# Side-chain swaps in a minibinder against a TNase-like protein

Target, a TNase-like domain-containing protein from the Sinorhizobium/Ensifer group: MHKRLFVIAALAVATNPHAVTSAKAGGNINIIDGDTIRMNGITIRIMELDTPETFRSRCENELVLGLAAKKHLRSLIDSGMVTYEATGTDRYGRTLAKVHVGDINVGQQMIRDGFALRYQPGKDAKLARLRHWCGPDAGLDDTWKNTGTK

Starting 71-residue binder: MEELLKRFEGQDYSKEEFKEMREVLKEAIENGNDKRFLYSYRAYRRFASPKEREVLEYFYRLYEEAVRRRR

Predicted complex (target, then binder):
Amino acid sequence: MHKRLFVIAALAVATNPHAVTSAKAGGNINIIDGDTIRMNGITIRIMELDTPETFRSRCENELVLGLAAKKHLRSLIDSGMVTYEATGTDRYGRTLAKVHVGDINVGQQMIRDGFALRYQPGKDAKLARLRHWCGPDAGLDDTWKNTGTK
Amino acid sequence: MEELLKRFEGQDYSKEEFKEMREVLKEAIENGNDKRFLYSYRAYRRFASPKEREVLEYFYRLYEEAVRRRR
């Protein structure tokens, strides 16, 4: 299908706006977060999983689990040849993709290894994942912004 | 305080990899939010590579200096 992309680009009006549909990792790969990598100048959001936040985490356990997930992703990425299949771009300009190391689907492996949860859209699903990591009393507005001595 | 933030901002530690540490250090310096800084520092240090640990050590030294200046 890659060769047909160049034909479609000559004909079609951005009906398939993928920048890269498959690429082999050949350089430095940065792990941005447990579900996000940067490779060859492209920021890739790995599809179908969510990992605990490492930025503005809502509880200490979320940060710890998120850093553990990030380290585990590093280990997977380093274990073999990385490829990805782009399926779109999100509103932040990140490439949405399935990522593989050899034949291993990285997103599925992260979930199987206990470092990620399956992504479901919407606020209620996000709250459920947060409460999985932070406990039943966690809320999406929890933060260290309350600087009083708690 | 302004001098301390200038030294911090003049360093190339604002990469995405240290975004949380940069934010919580600023909050500790500006607003005294020590608890969040210390939690984040401990968590990062637990998983840090040797290179990352060098950067975290610099963050911690700036934090210590900020605490000293409060008295």

The site lay along a target helix and its neighboring loops. The binder's third helix set Tyr39, Ala43, Tyr44 and Phe47 against target Glu60, Leu63, Val64, Leu67 and Ala68, and Arg36 against target Trp144. Its second helix met target Phe55 and Arg56.

All structures and outcomes here were computed, and none came from a binding measurement. Every swap was made in the binder, starting from the incumbent, the best design up to that point.

## 1. V24T

Binder Val24, in helix 2, had no persistent contact with the target. The V24T swap left predicted affinity about the same, and the starting design remained the incumbent. Threonine is close to valine in shape, which may explain the tie, although the variant could not be placed reliably.

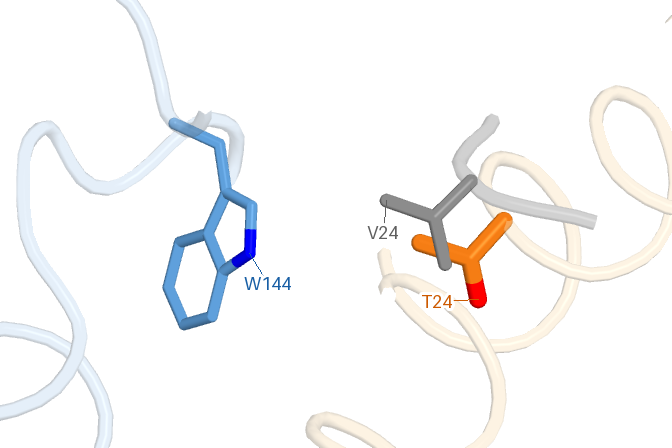
V24T near target Trp144, with the old side chain gray, the new one orange and target residues blue. In every panel, a dashed line is a polar contact in that particular model; the description keeps to bonds found in a majority of the models.

## 2. Y44Q and F47L

Binder Tyr44 rested against target Leu63 and Leu67, and binder Phe47 against target Val64, Leu67 and Ala68. Predicted recognition was poorer than in the incumbent. The binding arrangement became uncertain, perhaps because both rings covering this hydrophobic stretch were removed together.

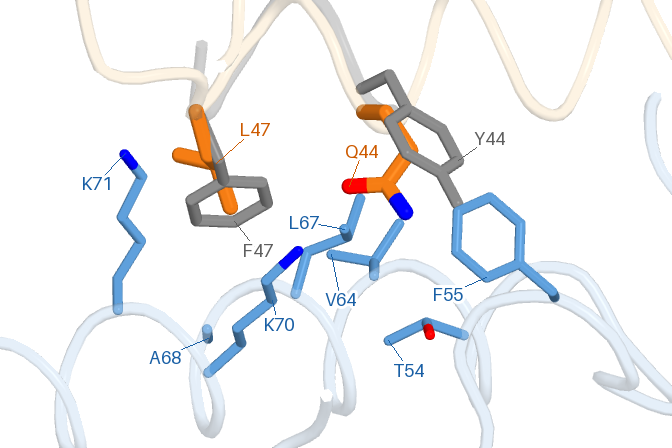
F47L and Y44Q with target Phe55, Val64, Leu67, Ala68 and Lys71.

## 3. E17D and Y39I

Binder Glu17 grazed target Lys70, and binder Tyr39 lay against target Glu60. The computed verdict was a gain, making this variant the incumbent. The binder shifted, with Asp17 brushing target Ile31 and Lys70, and Ile39 touching target Trp144 as well as Glu60. A compact aliphatic side chain may fit better beside the indole, though neither swap was tested alone.

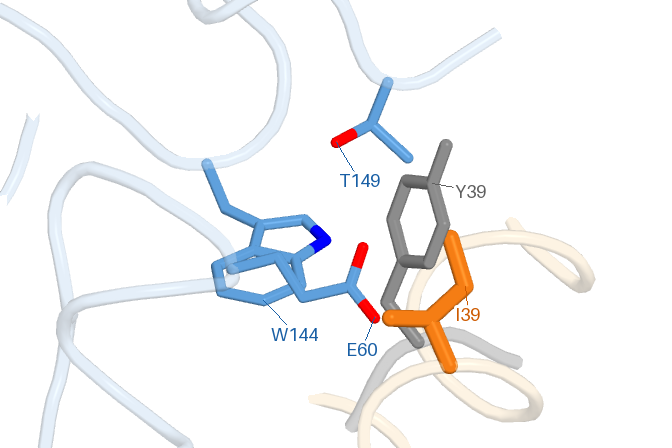
Y39I with target Glu60, Trp144 and Thr149.

## 4. E16L and F47L

Binder Glu16 touched target Ile32. Binder Phe47 covered target Val64, Leu67 and Ala68 and shared a backbone hydrogen bond with target Lys71. Together the swaps decreased predicted affinity. No dependable pose emerged. Leucine may cover the helix less fully than phenylalanine, but E16L could also have been responsible.

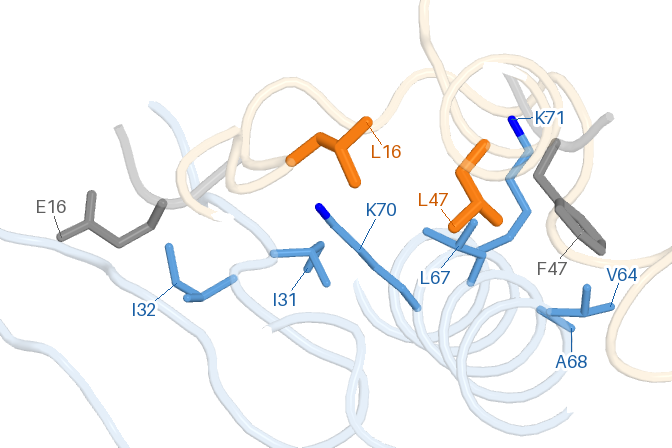
F47L and E16L, overlaid on the earlier pose, with target Ile32, Val64, Leu67 and Ala68.

## 5. E16F

This swap put an aromatic ring in place of binder Glu16, the neighbor of target Ile32. Modelled recognition fell below the incumbent's. The pose was unresolved. With leucine also unhelpful here, the position may prefer a polar or acidic side chain despite its hydrophobic neighbor.

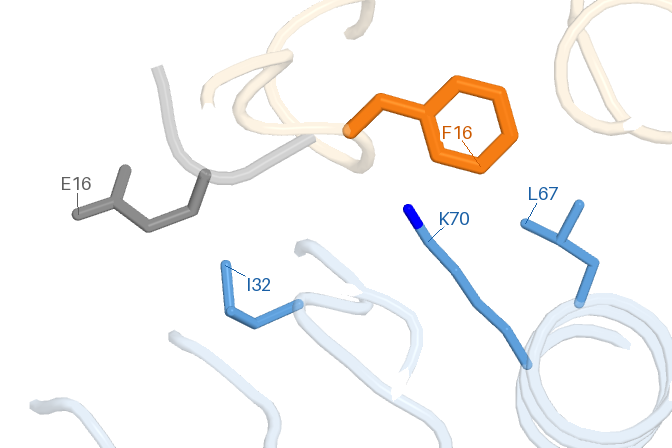
E16F, overlaid on the earlier pose, with target Ile32, Leu67 and Lys70.

## 6. E20R and E27I

Binder Glu20 lay against target Phe55 and hydrogen-bonded to the backbone of target Arg56, while binder Glu27 had no lasting partner. The pair came out as a predicted loss. Its placement was uncertain. Arginine cannot accept a hydrogen bond as a carboxylate does, and its charge may be unwelcome near target Arg56.

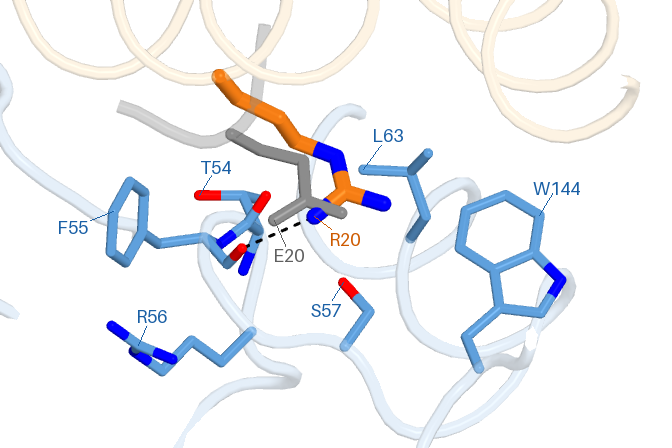
E20R with target Thr54, Phe55, Arg56 and Ser57.

## 7. E27Q and Y44E

Binder Glu27 made no regular target contact, and binder Tyr44 now leaned only on target Leu67. The swaps sharply decreased predicted affinity. No trustworthy pose was found. Putting a charge against leucine seemed the likelier cause, since burying a carboxylate costs it its hydration.

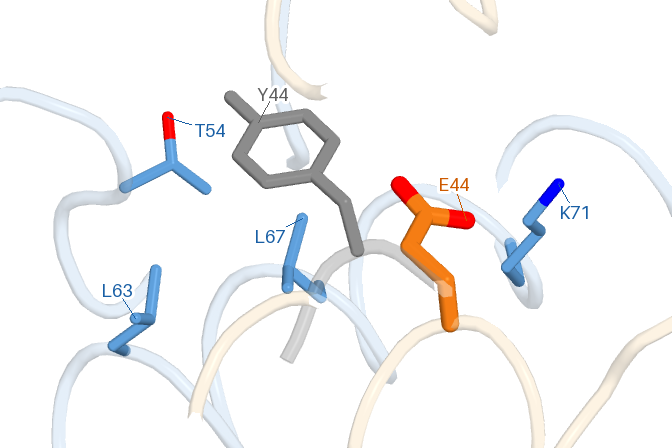
Y44E with target Thr54, Leu63, Leu67 and Lys71.

## 8. E16L and A48V

Binder Glu16 contacted target Ile32, while binder Ala48, in a loop, had no settled contact. Recognition was predicted to be poorer than the incumbent's. The complex was poorly defined. The result fitted the other hydrophobic swaps at position 16, although the valine's share was unknown.

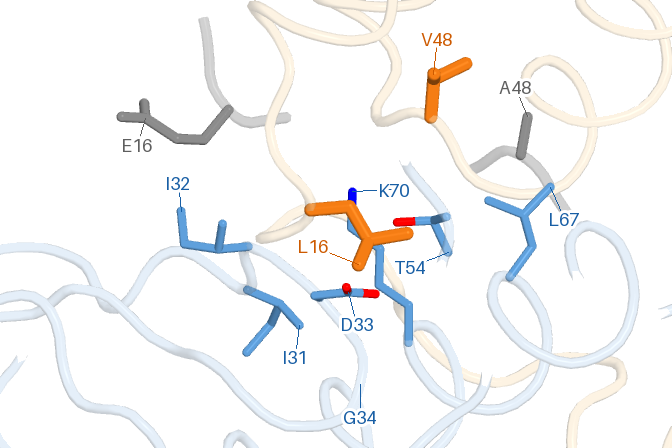
E16L and A48V, overlaid on the earlier pose, with target Ile31, Ile32, Leu67 and Lys70.

## 9. E23G

Binder Glu23 touched target Phe55 and Arg56, forming a salt bridge with the latter. The computed verdict was a loss. The variant had no clear pose. Glycine removed the salt-bridging side chain and may also have loosened helix 2.

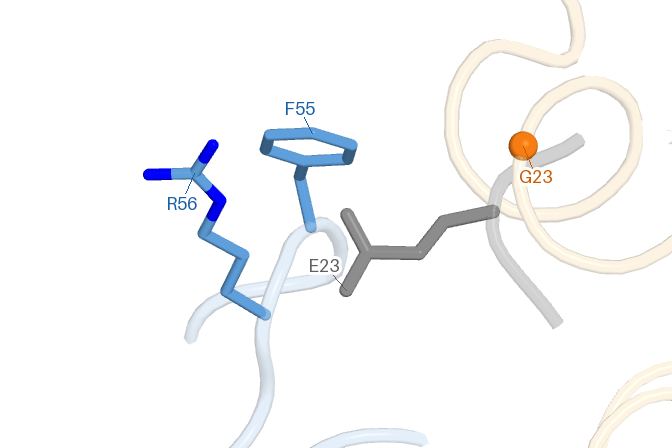
E23G with target Phe55 and Arg56.

## 10. N31A

Binder Asn31, in helix 2, had no sustained contact with the target. The swap greatly increased predicted affinity, and the variant became the incumbent. Ala31 made no steady contact either, but the binder repositioned. Its Met1 reached target Gly114 and Phe115, its Leu4 also met Phe115, and its Glu23 left target Phe55. The effect was presumably indirect, perhaps through alanine's preference for helices.

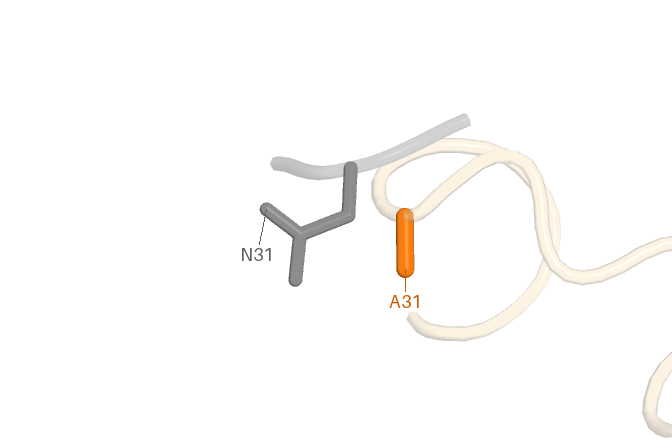
N31A, with no target residue close enough to be drawn.

## 11. L5Y and R36Y

Binder Leu5 lightly touched target Leu65, Ala68 and Phe115, and binder Arg36 lay against target Trp144. Modelled recognition was poorer than in the incumbent.

Tyr5 contacted target Val64, Leu65 and Ala68. Tyr36 kept target Trp144 and added packing and a backbone hydrogen bond with target Arg56. Binder Ile39 and Ala43 gained target Cys59 and Val64, respectively, but binder Met1 lost target Phe115. That separation may have mattered, though the contacts did not clearly explain the result.

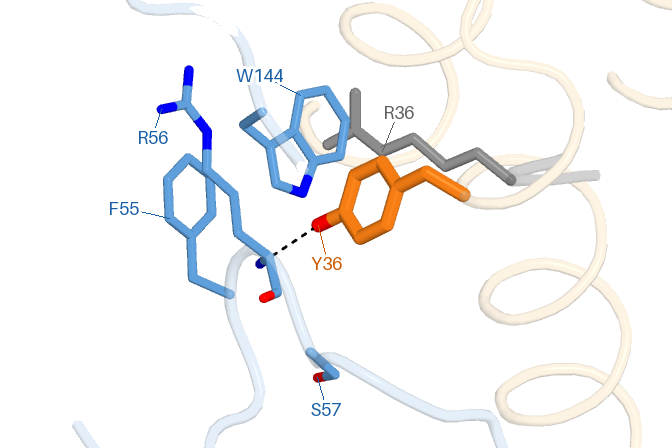
R36Y with target Phe55, Arg56, Ser57 and Trp144.

## 12. M1E and Y44F

Binder Met1 sat against target Gly114 and Phe115, and binder Tyr44 against target Leu63 and Leu67. The variant registered as a predicted loss.

Glu1 disengaged, whereas Phe44 kept both leucines and added target Phe55. Binder Asp17 also reached that phenylalanine, and binder Phe8 and Gln11 gained backbone hydrogen bonds with target Lys71. Losing methionine's nonpolar contact probably outweighed these additions, though the swaps were not separated.

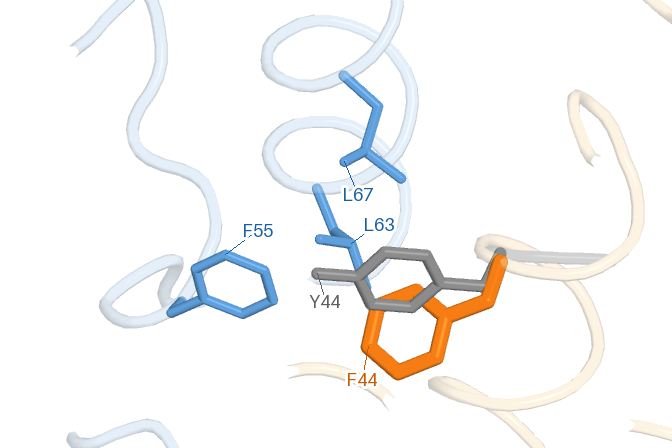
Y44F with target Phe55, Leu63 and Leu67.

## 13. R7Q and R42Y

Binder Arg7 skimmed target His72, and binder Arg42 formed a salt bridge with target Glu60. Predicted affinity dropped steeply with these swaps. The variant could not be positioned with confidence. Tyrosine cannot replace arginine's charge, so the missing salt bridge was a plausible cause.

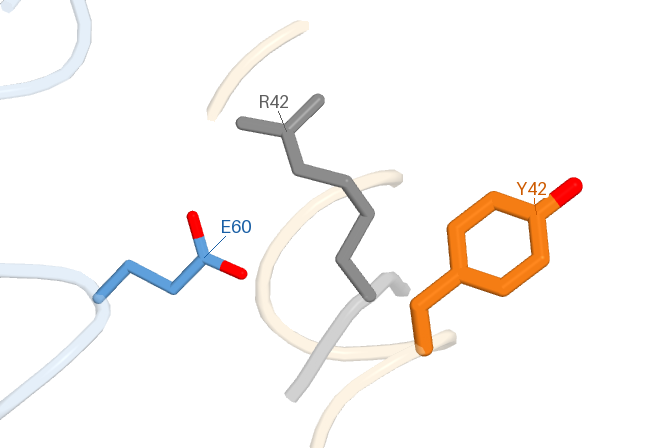
R42Y with target Glu60.

## 14. R36K and R42A

Binder Arg36 rested on target Trp144, while binder Arg42 paired with target Glu60. Computed recognition was far poorer than the incumbent's. The pose was again doubtful. Both variants lacking Arg42 fared badly, which suggested that the salt bridge mattered, although lysine also lacks the flat guanidinium that can lie against an indole.

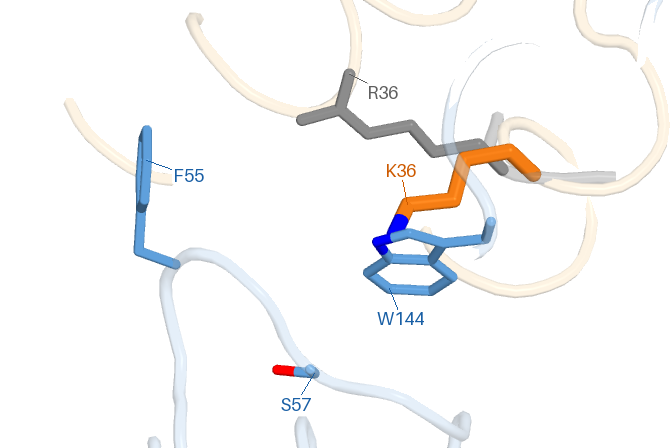
R36K, overlaid on the earlier pose, with target Phe55, Ser57 and Trp144.

## 15. F8Y and E54K

Binder Phe8 contacted target Ala68, Lys71, His72 and Phe115. Binder Glu54, in helix 4, had no stable target contact. The predicted verdict was a gain, and the variant took over as incumbent.

Tyr8 stayed against target Lys71 and His72 and hydrogen-bonded to the histidine, giving up Ala68 and Phe115. Binder Met1 gained target Leu65, binder Leu5 settled against target Phe115, and Lys54 stayed free of the target. The new hydroxyl offered a likely explanation, but the charge reversal may have contributed.

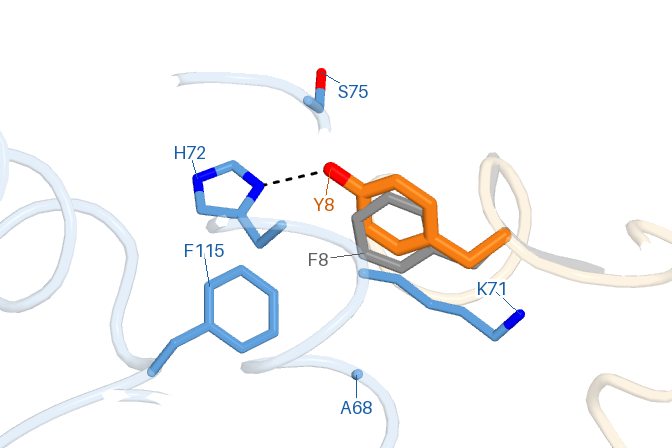
F8Y with target Ala68, Lys71, His72, Ser75 and Phe115.

## 16. Y8L and A43R

Binder Tyr8 touched target Lys71 and hydrogen-bonded to target His72, and binder Ala43 sat against target Leu63. The swaps greatly decreased predicted affinity. No reliable arrangement was obtained. Leucine lacks the ring and hydroxyl, and arginine may have been too large and polar for alanine's place.

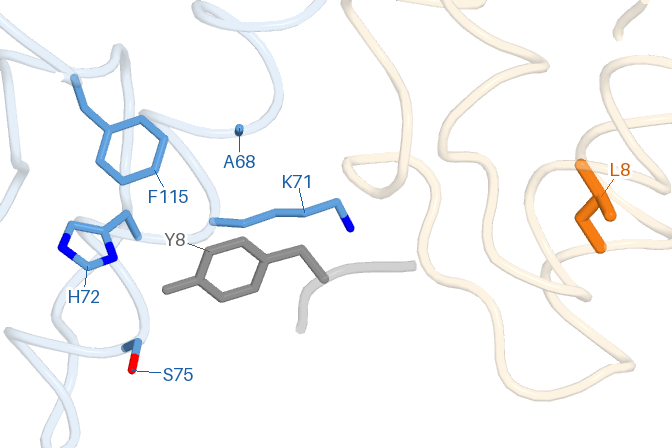
Y8L, overlaid on the earlier pose, with target Lys71, His72 and Phe115.

## 17. Y8L and I39M

Binder Tyr8 engaged target Lys71 and His72, and binder Ile39 lay against target Glu60 and Trp144. Predicted recognition was much poorer than in the incumbent. The pose remained undetermined. Y8L was common to this result and the previous one, pointing to a need for the ring, though flexible methionine may also have fitted less well than isoleucine.

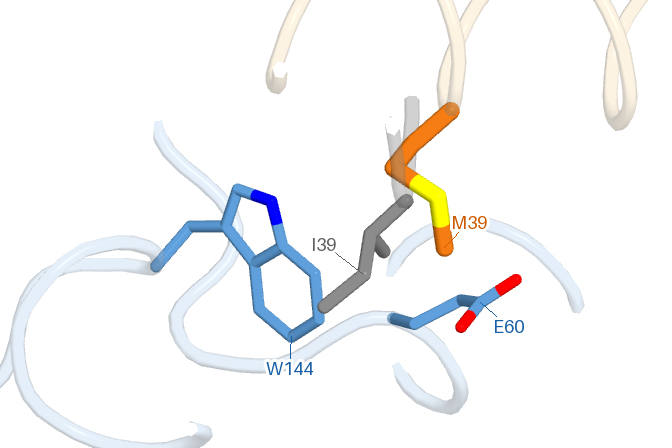
I39M with target Glu60 and Trp144.

## The best design

Variant 15 was the best overall, carrying F8Y, E17D, N31A, Y39I and E54K. It was predicted to bind far better than the start, with a confidently modelled interface.

Final sequence: MEELLKRYEGQDYSKEDFKEMREVLKEAIEAGNDKRFLISYRAYRRFASPKERKVLEYFYRLYEEAVRRRR

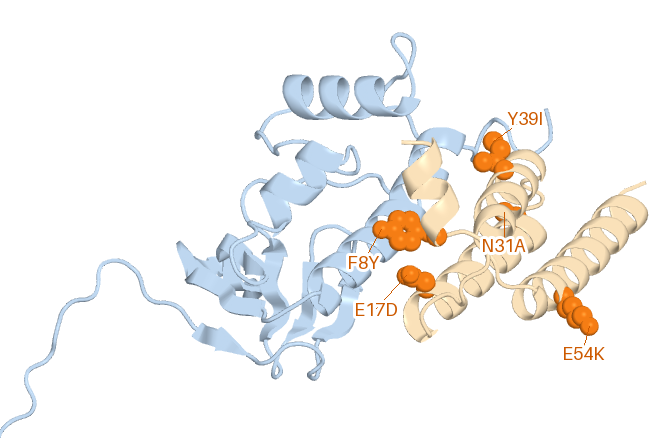
The whole final complex, with the target pale blue, the binder pale orange and side chains differing from the start as orange spheres.

## What this target wants

The predictions favored hydrophobic cover for target Leu63, Val64, Leu67 and Ala68, supplied by a small binder residue at 43 and aromatic rings at 44 and 47. They also favored nonpolar binder Met1, Leu4 and Leu5 around target Phe115, and binder Ile39 and Arg36 beside target Trp144. Away from the interface, alanine was preferred to asparagine at binder position 31.

The favored polar contacts paired binder Arg42 with target Glu60, and binder Tyr8 with target His72. In the final model, binder Asp17 and Glu20 both formed salt bridges with target Lys70.

The predictions argued against hydrophobic side chains at binder position 16 and glycine at 23. On the weaker evidence of paired swaps, they also disfavored acids at 1 or 44, arginine at 20 or 43, leucine at 8 or 47, and losing the positive charge at 42.